# Editing a nanobody against rat kininogen-1

The starting design was a nanobody modelled with all three of its binding loops against a cystatin-type domain of rat kininogen-1.

Target sequence: CNDESLFQAVDTALKKYNAGLKSGNQFVLYQVTEGTKKDGSKTFYSFKYQIKEGNCSVQSGFAWQDCDFKDAEEAATGECTATLEKRRNNKFSIATQICNITPGK

Starting design: EVQLVESGGGLVQAGGSLRLSCAASGFPFSYTRMGWYRQAPGKQRVVVASIRGSGKTEYPDSVKGRFTISRDNAKNTVYLQMNSLKPEDTAVYYCAKIPPSSYGELDHWGQGTQVTVSS

Predicted starting complex, target first:
Amino acid sequence: CNDESLFQAVDTALKKYNAGLKSGNQFVLYQVTEGTKKDGSKTFYSFKYQIKEGNCSVQSGFAWQDCDFKDAEEAATGECTATLEKRRNNKFSIATQICNITPGK
Amino acid sequence: EVQLVESGGGLVQAGGSLRLSCAASGFPFSYTRMGWYRQAPGKQRVVVASIRGSGKTEYPDSVKGRFTISRDNAKNTVYLQMNSLKPEDTAVYYCAKIPPSSYGELDHWGQGTQVTVSS
């Protein structure tokens, strides 16, 4: 992808989602399926992304990038939609985020 | 800081064997997919083995049955056992941590270890 800010926005969104989990394993980015940028007085990124349950506990403190996916049959999966505001220095604030999780077997 | 140090390369006759080692540090090794790549002169770096934290392995057909990747999580070390070596296996071999999806680049490589297979 040619837009590093989109990937930084996705990383921010997923890290926030994982930080909100109270137990279990963190989710790991599988795919970004849509992404748009809207410029105006503020800049917004809206995107859809797919996640799968990883092998690291949410209490581990590890970044999702350092973990692997859990085995496919056992891994929960998720479909997420998010809109983030780009702030200065490639920082983002989350305007909306919704993830729908399908449990693994 | 991620560090990956390969060793065990050398010159070997066709049909011979070598065992490569990679000492790793600076990341949660037991949770991370690891791999061995090779690069022949003028060619792209290509994967020859990968191993998940669970121990599951994958190989391309060109080395399947001849190469075996393994890991020792207590020592933070990954190995590549290469048997039945052919001249076309001649390359620099690199250890790498593999990101979980295509949205990560392979930014952390070792220095590489040369394997030369003579006929």

All structures and changes in binding described here were computed, not measured. Residues are numbered sequentially along each chain, without an antibody numbering scheme.

In the binder's CDR1, P28 lay against target F62 and D66, while Y31 and T32 made hydrogen bonds to the target. Four basic binder residues formed salt bridges: K97 with target D66, R33 and R52 with target D68, and K56 with target D71. In CDR3, P100, S101 and Y103 met the target strand running from V28 to V32. Each design was compared with the parent sequence, meaning the best one found up to that point.

Design 1. K56N with K97Y was strongly disfavored by the calculation. Neither asparagine nor tyrosine could supply the positive charge that had paired with target D71 and D66, and the binder could no longer be placed reliably. Lost charge pairing was a plausible cause, though the two edits could not be judged separately.

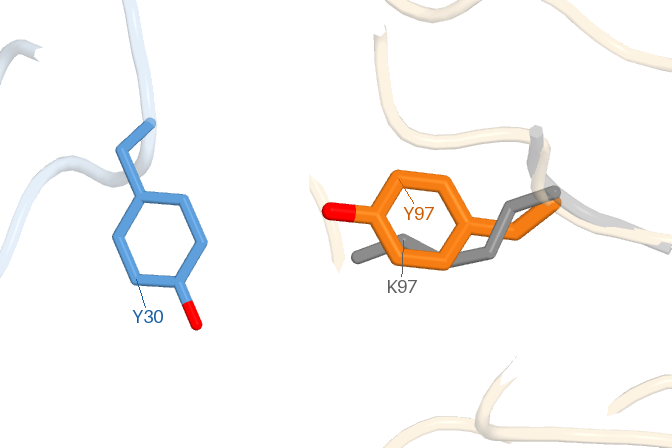
K97Y near target Y30, with the parent overlaid on the new pose, the old side chain gray, the new one orange and the target blue. Throughout, dashed lines are the polar contacts of just the one model drawn; the discussion ignores those that don't recur across predictions.

Design 2. P100A with L106F was favored by the calculation, and both edits entered the parent sequence. Proline had touched target V28, W64, Q65 and F69, whereas the smaller alanine sat against D68 and F69. Neither residue at binder position 106 made steady contact. The backbone of binder G53 gained a hydrogen bond to target D68, while K56 lost its salt bridge and Y103 part of its hold on the strand. Removing the rigid proline ring may have let the loops settle differently.

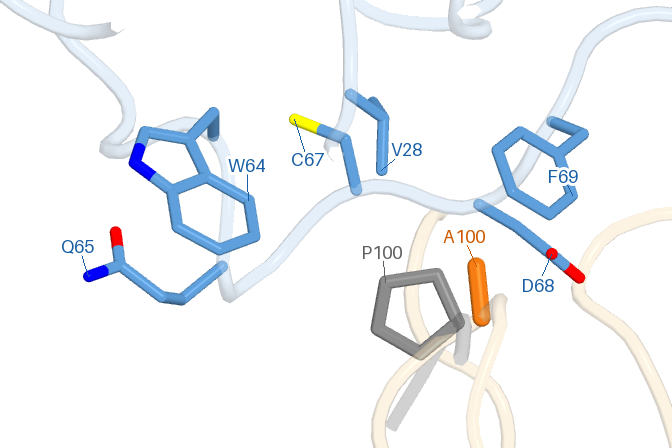
P100A among target V28, W64, Q65, D68 and F69.

Design 3. Combining F27Q, R52H, K97Q and S101I was strongly disfavored, and no dependable pose emerged. Glutamine is neutral and histidine mostly so, which suggested that giving up the salt bridges from binder K97 and R52 to target D66 and D68 contributed.

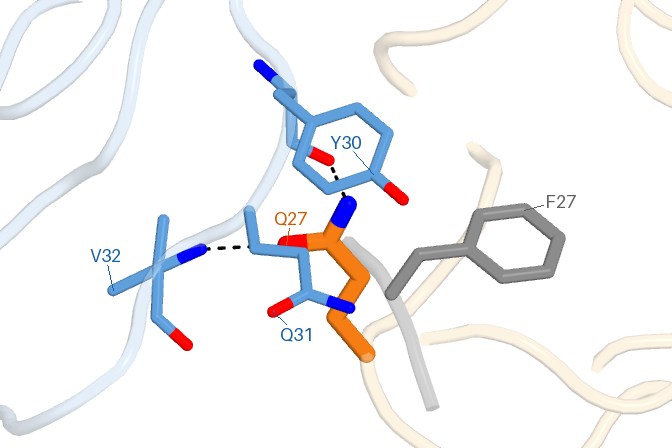
F27Q near target Y30, Q31 and V32, with the parent overlaid on the new pose.

Design 4. T32S with A100P was disfavored by the calculation. Serine kept the hydrogen bond to the backbone of target D66 but, lacking threonine's methyl group, lost the packing there. Proline recovered its earlier contacts, while neighboring S101 came away from target Y30 and F69, a possible cost of stiffening the loop.

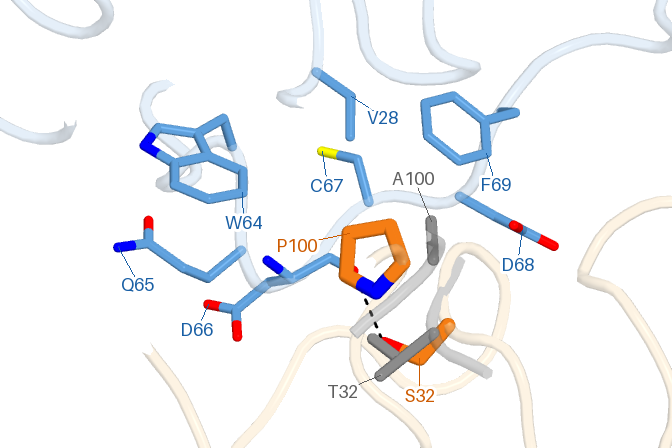
A100P and T32S beside target V28, W64, Q65, D66 and F69.

Design 5. Y31H with T32S was favored, and the pair was carried forward. Histidine preserved the backbone hydrogen bonds to target N55 and D68 and still rested on N55 and C56, but no longer reached F62. Serine again held only the hydrogen bond to target D66. These small losses of contact did not explain the gain.

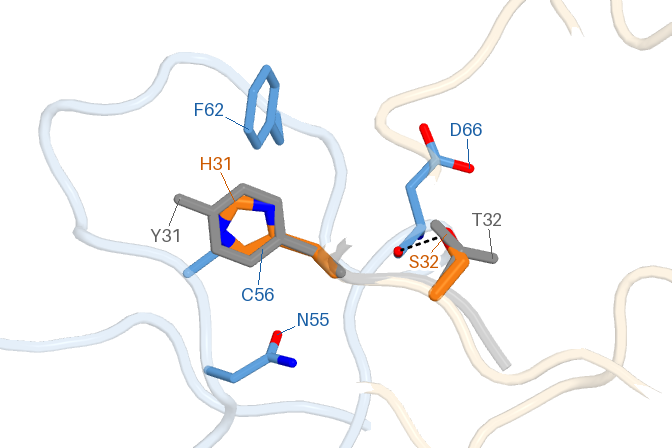
Y31H and T32S beside target N55, C56, F62 and D66.

Design 6. Together, P28T, I98E, S101T and D107R were strongly disfavored, leaving the binder's placement uncertain. In the parent sequence, P28 had rested on target F62 and D66, and S101 had bonded to the backbone of target Y30. Disturbing either could have mattered, as could the two charge changes in CDR3.

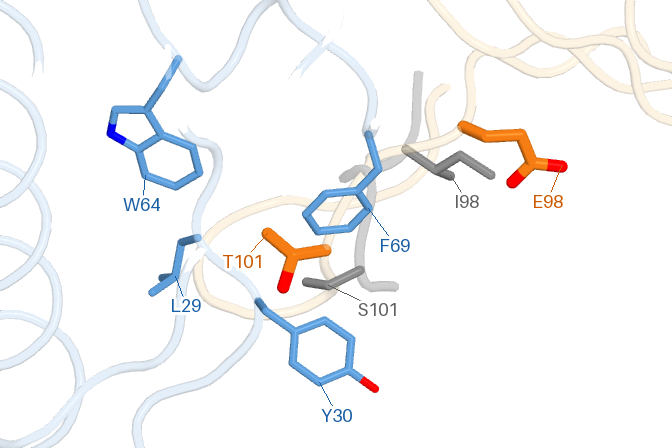
S101T and I98E with target L29, Y30, W64 and F69.

Design 7. H31Y, S32T, P99A and A100P made a design that the calculation strongly disfavored and could not place with confidence. Three edits restored starting residues. The other removed binder P99, which had no steady target contact but may have helped shape CDR3.

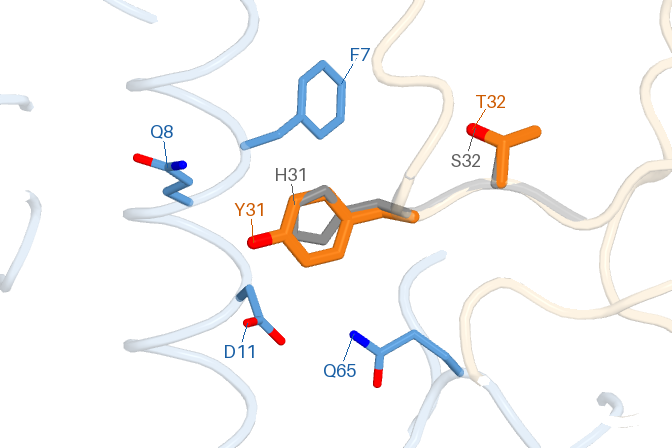
H31Y and S32T with target F7, Q8, D11 and Q65, the parent overlaid on the new pose.

Design 8. I98E with E105Y was disfavored. Tyrosine reached target F7, where glutamate had made no steady contact, and binder R33 gained a salt bridge to target D68. However, binder G53 and S101 lost their hydrogen bonds. Position 98 stayed off the interface, so any harm from replacing its hydrophobic side chain with a charged one was probably indirect.

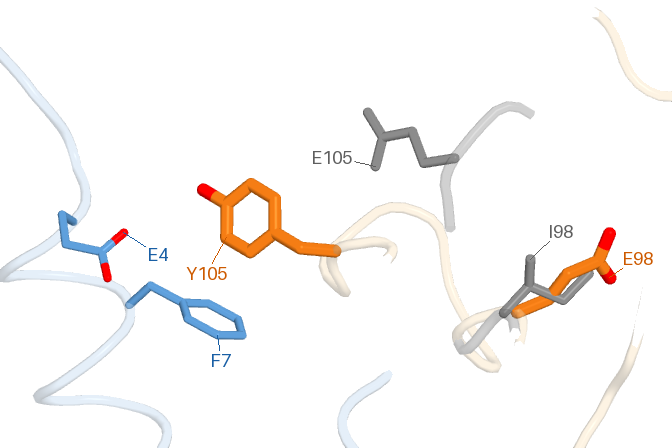
E105Y and I98E with target E4 and F7, the parent overlaid on the new pose.

Design 9. With H31M, R33S, G53K and K97Y, the binder was strongly disfavored and had no reliable pose. K97 had both paired with target D66 and bonded to the backbone of target Q65. Its loss was one likely burden, and a long lysine at binder position 53 may also have crowded the approach to target D68.

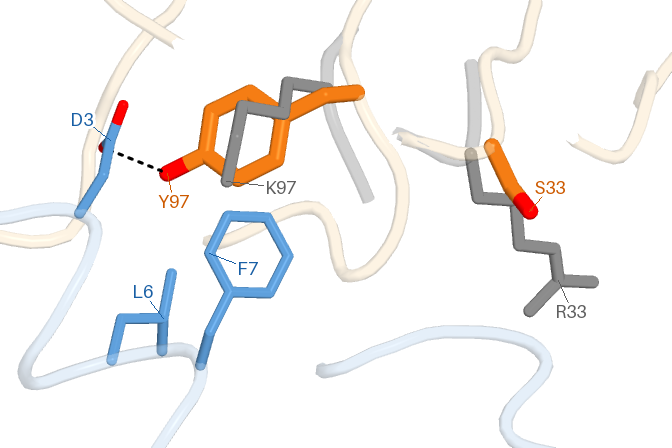
K97Y and R33S with target D3, L6 and F7, the parent overlaid on the new pose.

Design 10. A100P with S101T was disfavored by the calculation. Proline returned to target V28, W64 and Q65, while threonine lay against target L29 and W64 instead of Y30 and F69. The hydrogen bonds from binder positions 101 and 53 disappeared, and the new packing may not have made up for them.

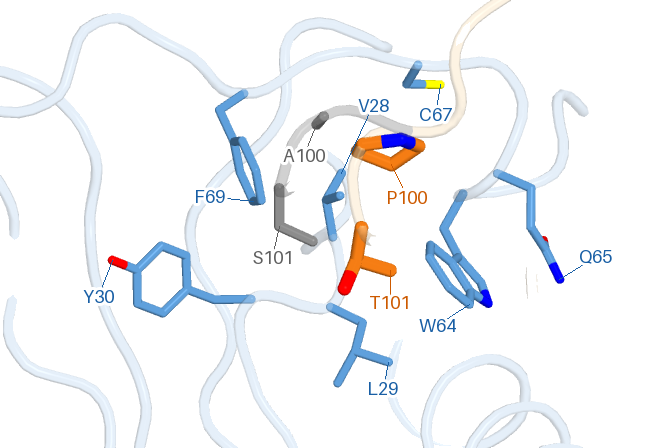
A100P and S101T among target V28, L29, Y30, W64 and F69.

Design 11. S101T with E105Y was neither favored nor disfavored, so the parent sequence stood. With alanine still at position 100, threonine kept serine's contacts, including the hydrogen bond to target Y30. Binder Y105 met target F7 and W64, and binder Y103 added packing, without a clear predicted benefit.

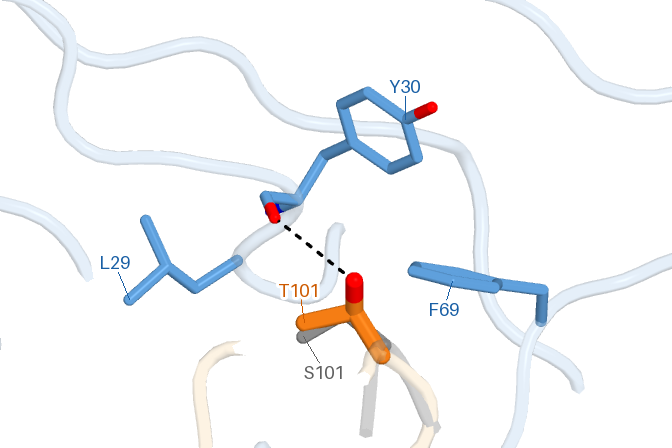
S101T beside target L29, Y30 and F69.

Design 12. The set H31Y, G53S, A100P and F106K was strongly disfavored, with no trustworthy pose. The first three edits all altered residues that had touched target D68. The fourth put a charge in place of an aromatic ring that may have supported CDR3, but no single cause could be identified.

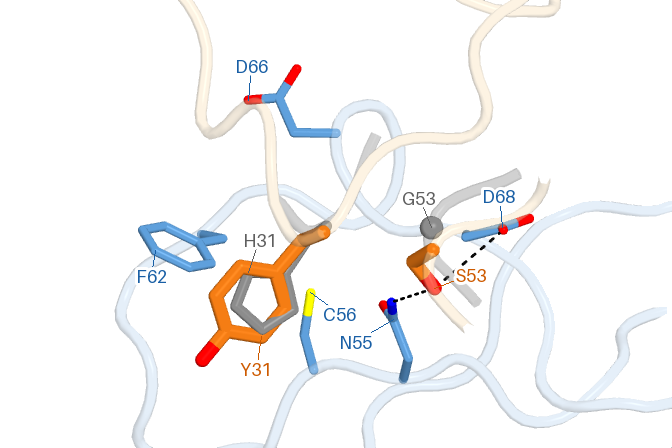
H31Y and G53S beside target N55, C56, F62, D66 and D68.

Design 13. P28T, S32T, I98E and S101T were strongly disfavored as a group, and the pose was again uncertain. Three edits were shared with design 6. Since threonine at 101 had been tolerated in design 11, suspicion fell more on the charge at 98 and the loss of proline against target F62 and D66.

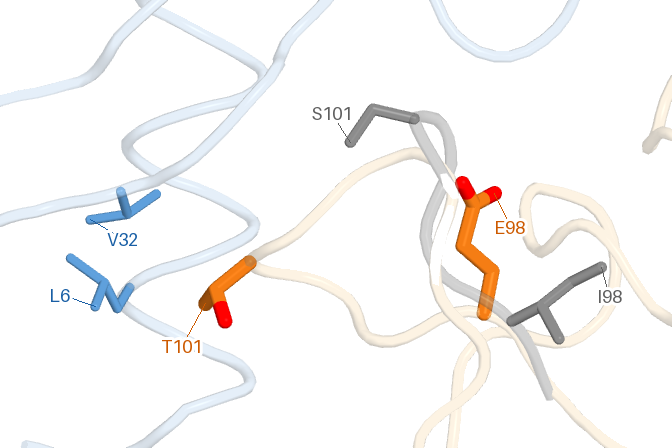
S101T and I98E with target L6 and V32, the parent overlaid on the new pose.

Design 14. Making P28T, F29I, S32T and P99G together was disfavored. T28 kept contact with target F62 but lost D66, while binder T32 retained the hydrogen bond to that aspartate's backbone. Binder positions 29 and 99 made no steady contact before or after. Binder S101 lost its bond to target Y30, perhaps because glycine loosened CDR3.

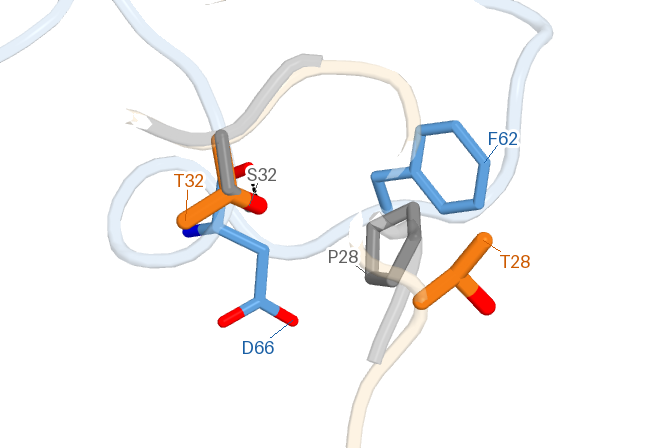
P28T and S32T beside target F62 and D66.

Design 15. A100P with S101F left the calculation essentially unchanged and was not kept. Proline resumed its usual contacts, and phenylalanine spread across target F7, L29, Y30, Q31 and W64. This broad, largely hydrophobic packing may have offset the hydrogen bonds lost at binder positions 101 and 53.

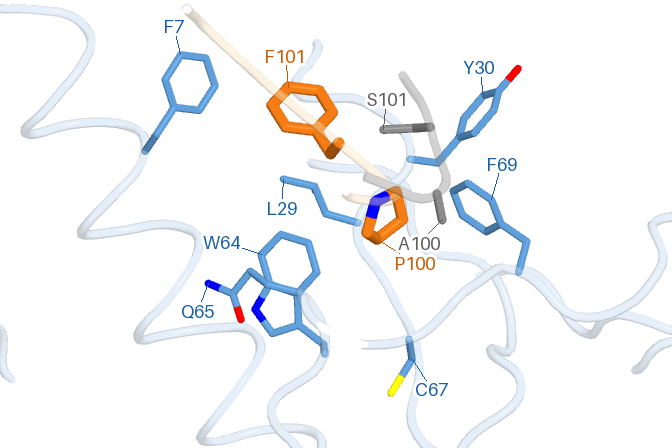
S101F and A100P with target F7, L29, Y30 and W64, the parent overlaid on the new pose.

Design 16. P28L, S32D, K97H and S101F gave a strongly disfavored design with no convincing placement. Three of the replaced residues had converged on target D66. Removing lysine's positive charge while adding an aspartate nearby could have turned attraction into repulsion.

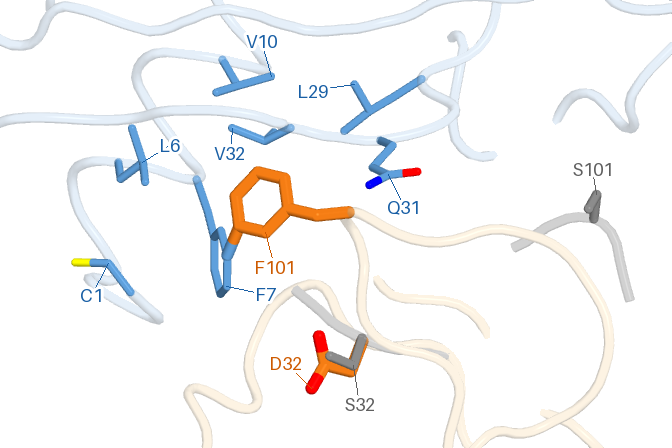
S101F and S32D with target F7, L29, Q31 and V32, the parent overlaid on the new pose.

Design 17. A100P and S101F, now joined by F106Y and D107P, were disfavored. The first two made the same contacts as in design 15, pointing to the added pair, although neither Y106 nor P107 steadily touched the target. Binder K97 lost its hydrogen bond to target Q65, possibly because proline distorted the base of CDR3.

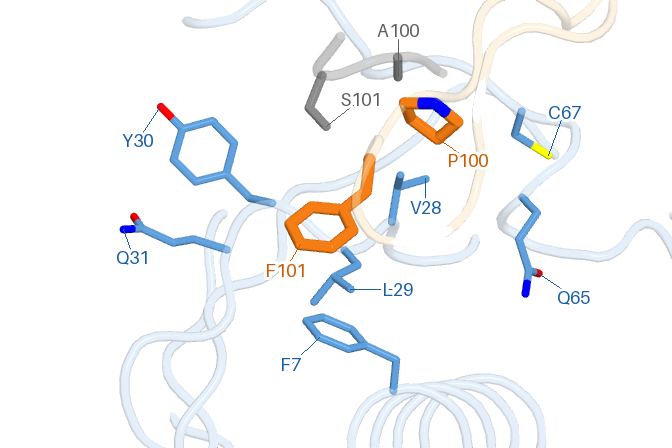
S101F and A100P with target F7, V28, L29 and Y30, the parent overlaid on the new pose.

Design 18. P28M with S101Y was strongly disfavored by the calculation. Tyrosine covered target F7, L29, Y30 and W64 but lacked serine's hydrogen bond. Methionine touched target F62 alone, and binder S32 and K97 lost their hydrogen bonds to target D66 and Q65. The aromatic packing apparently could not compensate for this looser fit around D66.

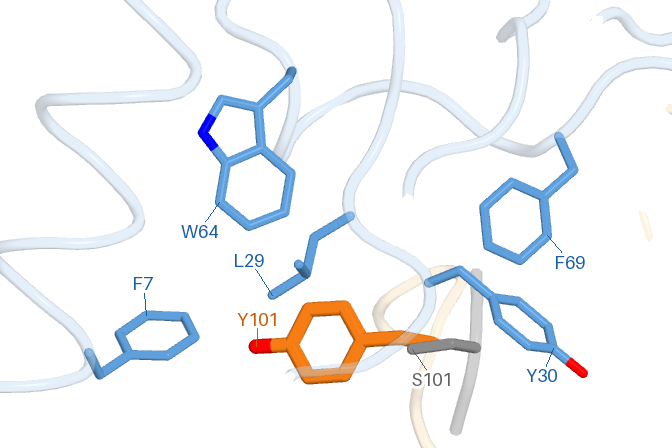
S101Y among target F7, L29, Y30, W64 and F69.

Design 19. S32T, S101T, E105Y and D107Y were favored by the calculation, and all four were kept. T32 added packing on target D66, T101 touched target L29 while holding the bond to Y30, and Y105 lay against target E4 and F7. Binder F27 and Y103 also gained contacts, though G53 lost its hydrogen bond. Because S101T with E105Y had been neutral, the gain seemed to need S32T, D107Y or both, even though Y107 made no steady contact.

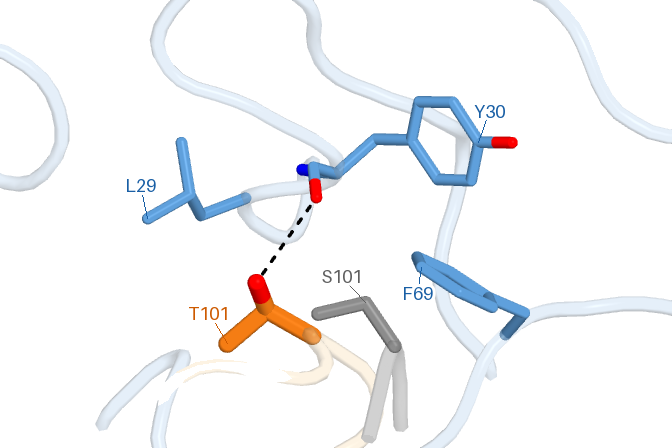
S101T beside target L29, Y30 and F69.

Design 19 was the best overall, and its predicted binding was strongly favored over that of the start. It carried Y31H, P100A, S101T, E105Y, L106F and D107Y, with position 32 back to threonine. In its confidently modelled interface, binder F106 also rested against target F7, L29, W64 and Q65.

Final design: EVQLVESGGGLVQAGGSLRLSCAASGFPFSHTRMGWYRQAPGKQRVVVASIRGSGKTEYPDSVKGRFTISRDNAKNTVYLQMNSLKPEDTAVYYCAKIPATSYGYFYHWGQGTQVTVSS

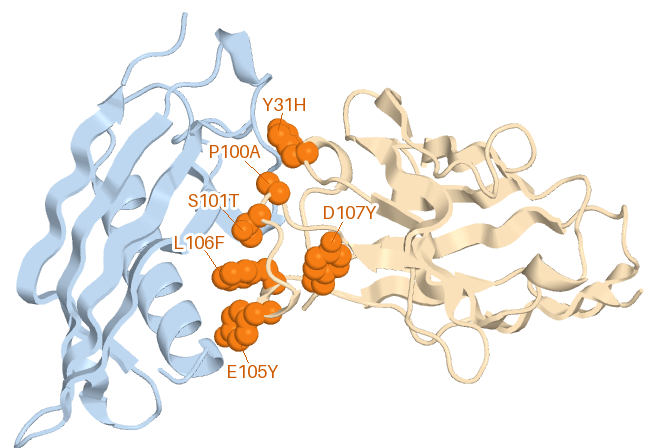
The whole final complex, with the target pale blue, the binder pale orange and side chains that differ from the start as orange spheres.

Against this target, the predictions favored positive charge facing the acidic residues, with binder K97 at target D66 and binder R33 and R52 at target D68. The salt bridge to target D71 was dispensable. In CDR1, they favored proline at 28, histidine at 31 with its backbone hydrogen bonds intact, and a small hydroxyl side chain at 32. In CDR3, they favored alanine at 100, serine or threonine at 101 to bond with the backbone of target Y30, and aromatic rings at 103, 105 and 106 over the hydrophobic surface around target F7 and L29.

Every design that replaced binder K97, P28 or P99, or put glutamate at 98, was disfavored. Neither restoring proline at 100 nor placing a large ring at 101 ever came with a gain. Because edits always arrived in groups, these were patterns across designs rather than isolated effects. Taken together, the predictions favored adding hydrophobic packing while preserving the charge pairs and hydrogen bonds around target D66.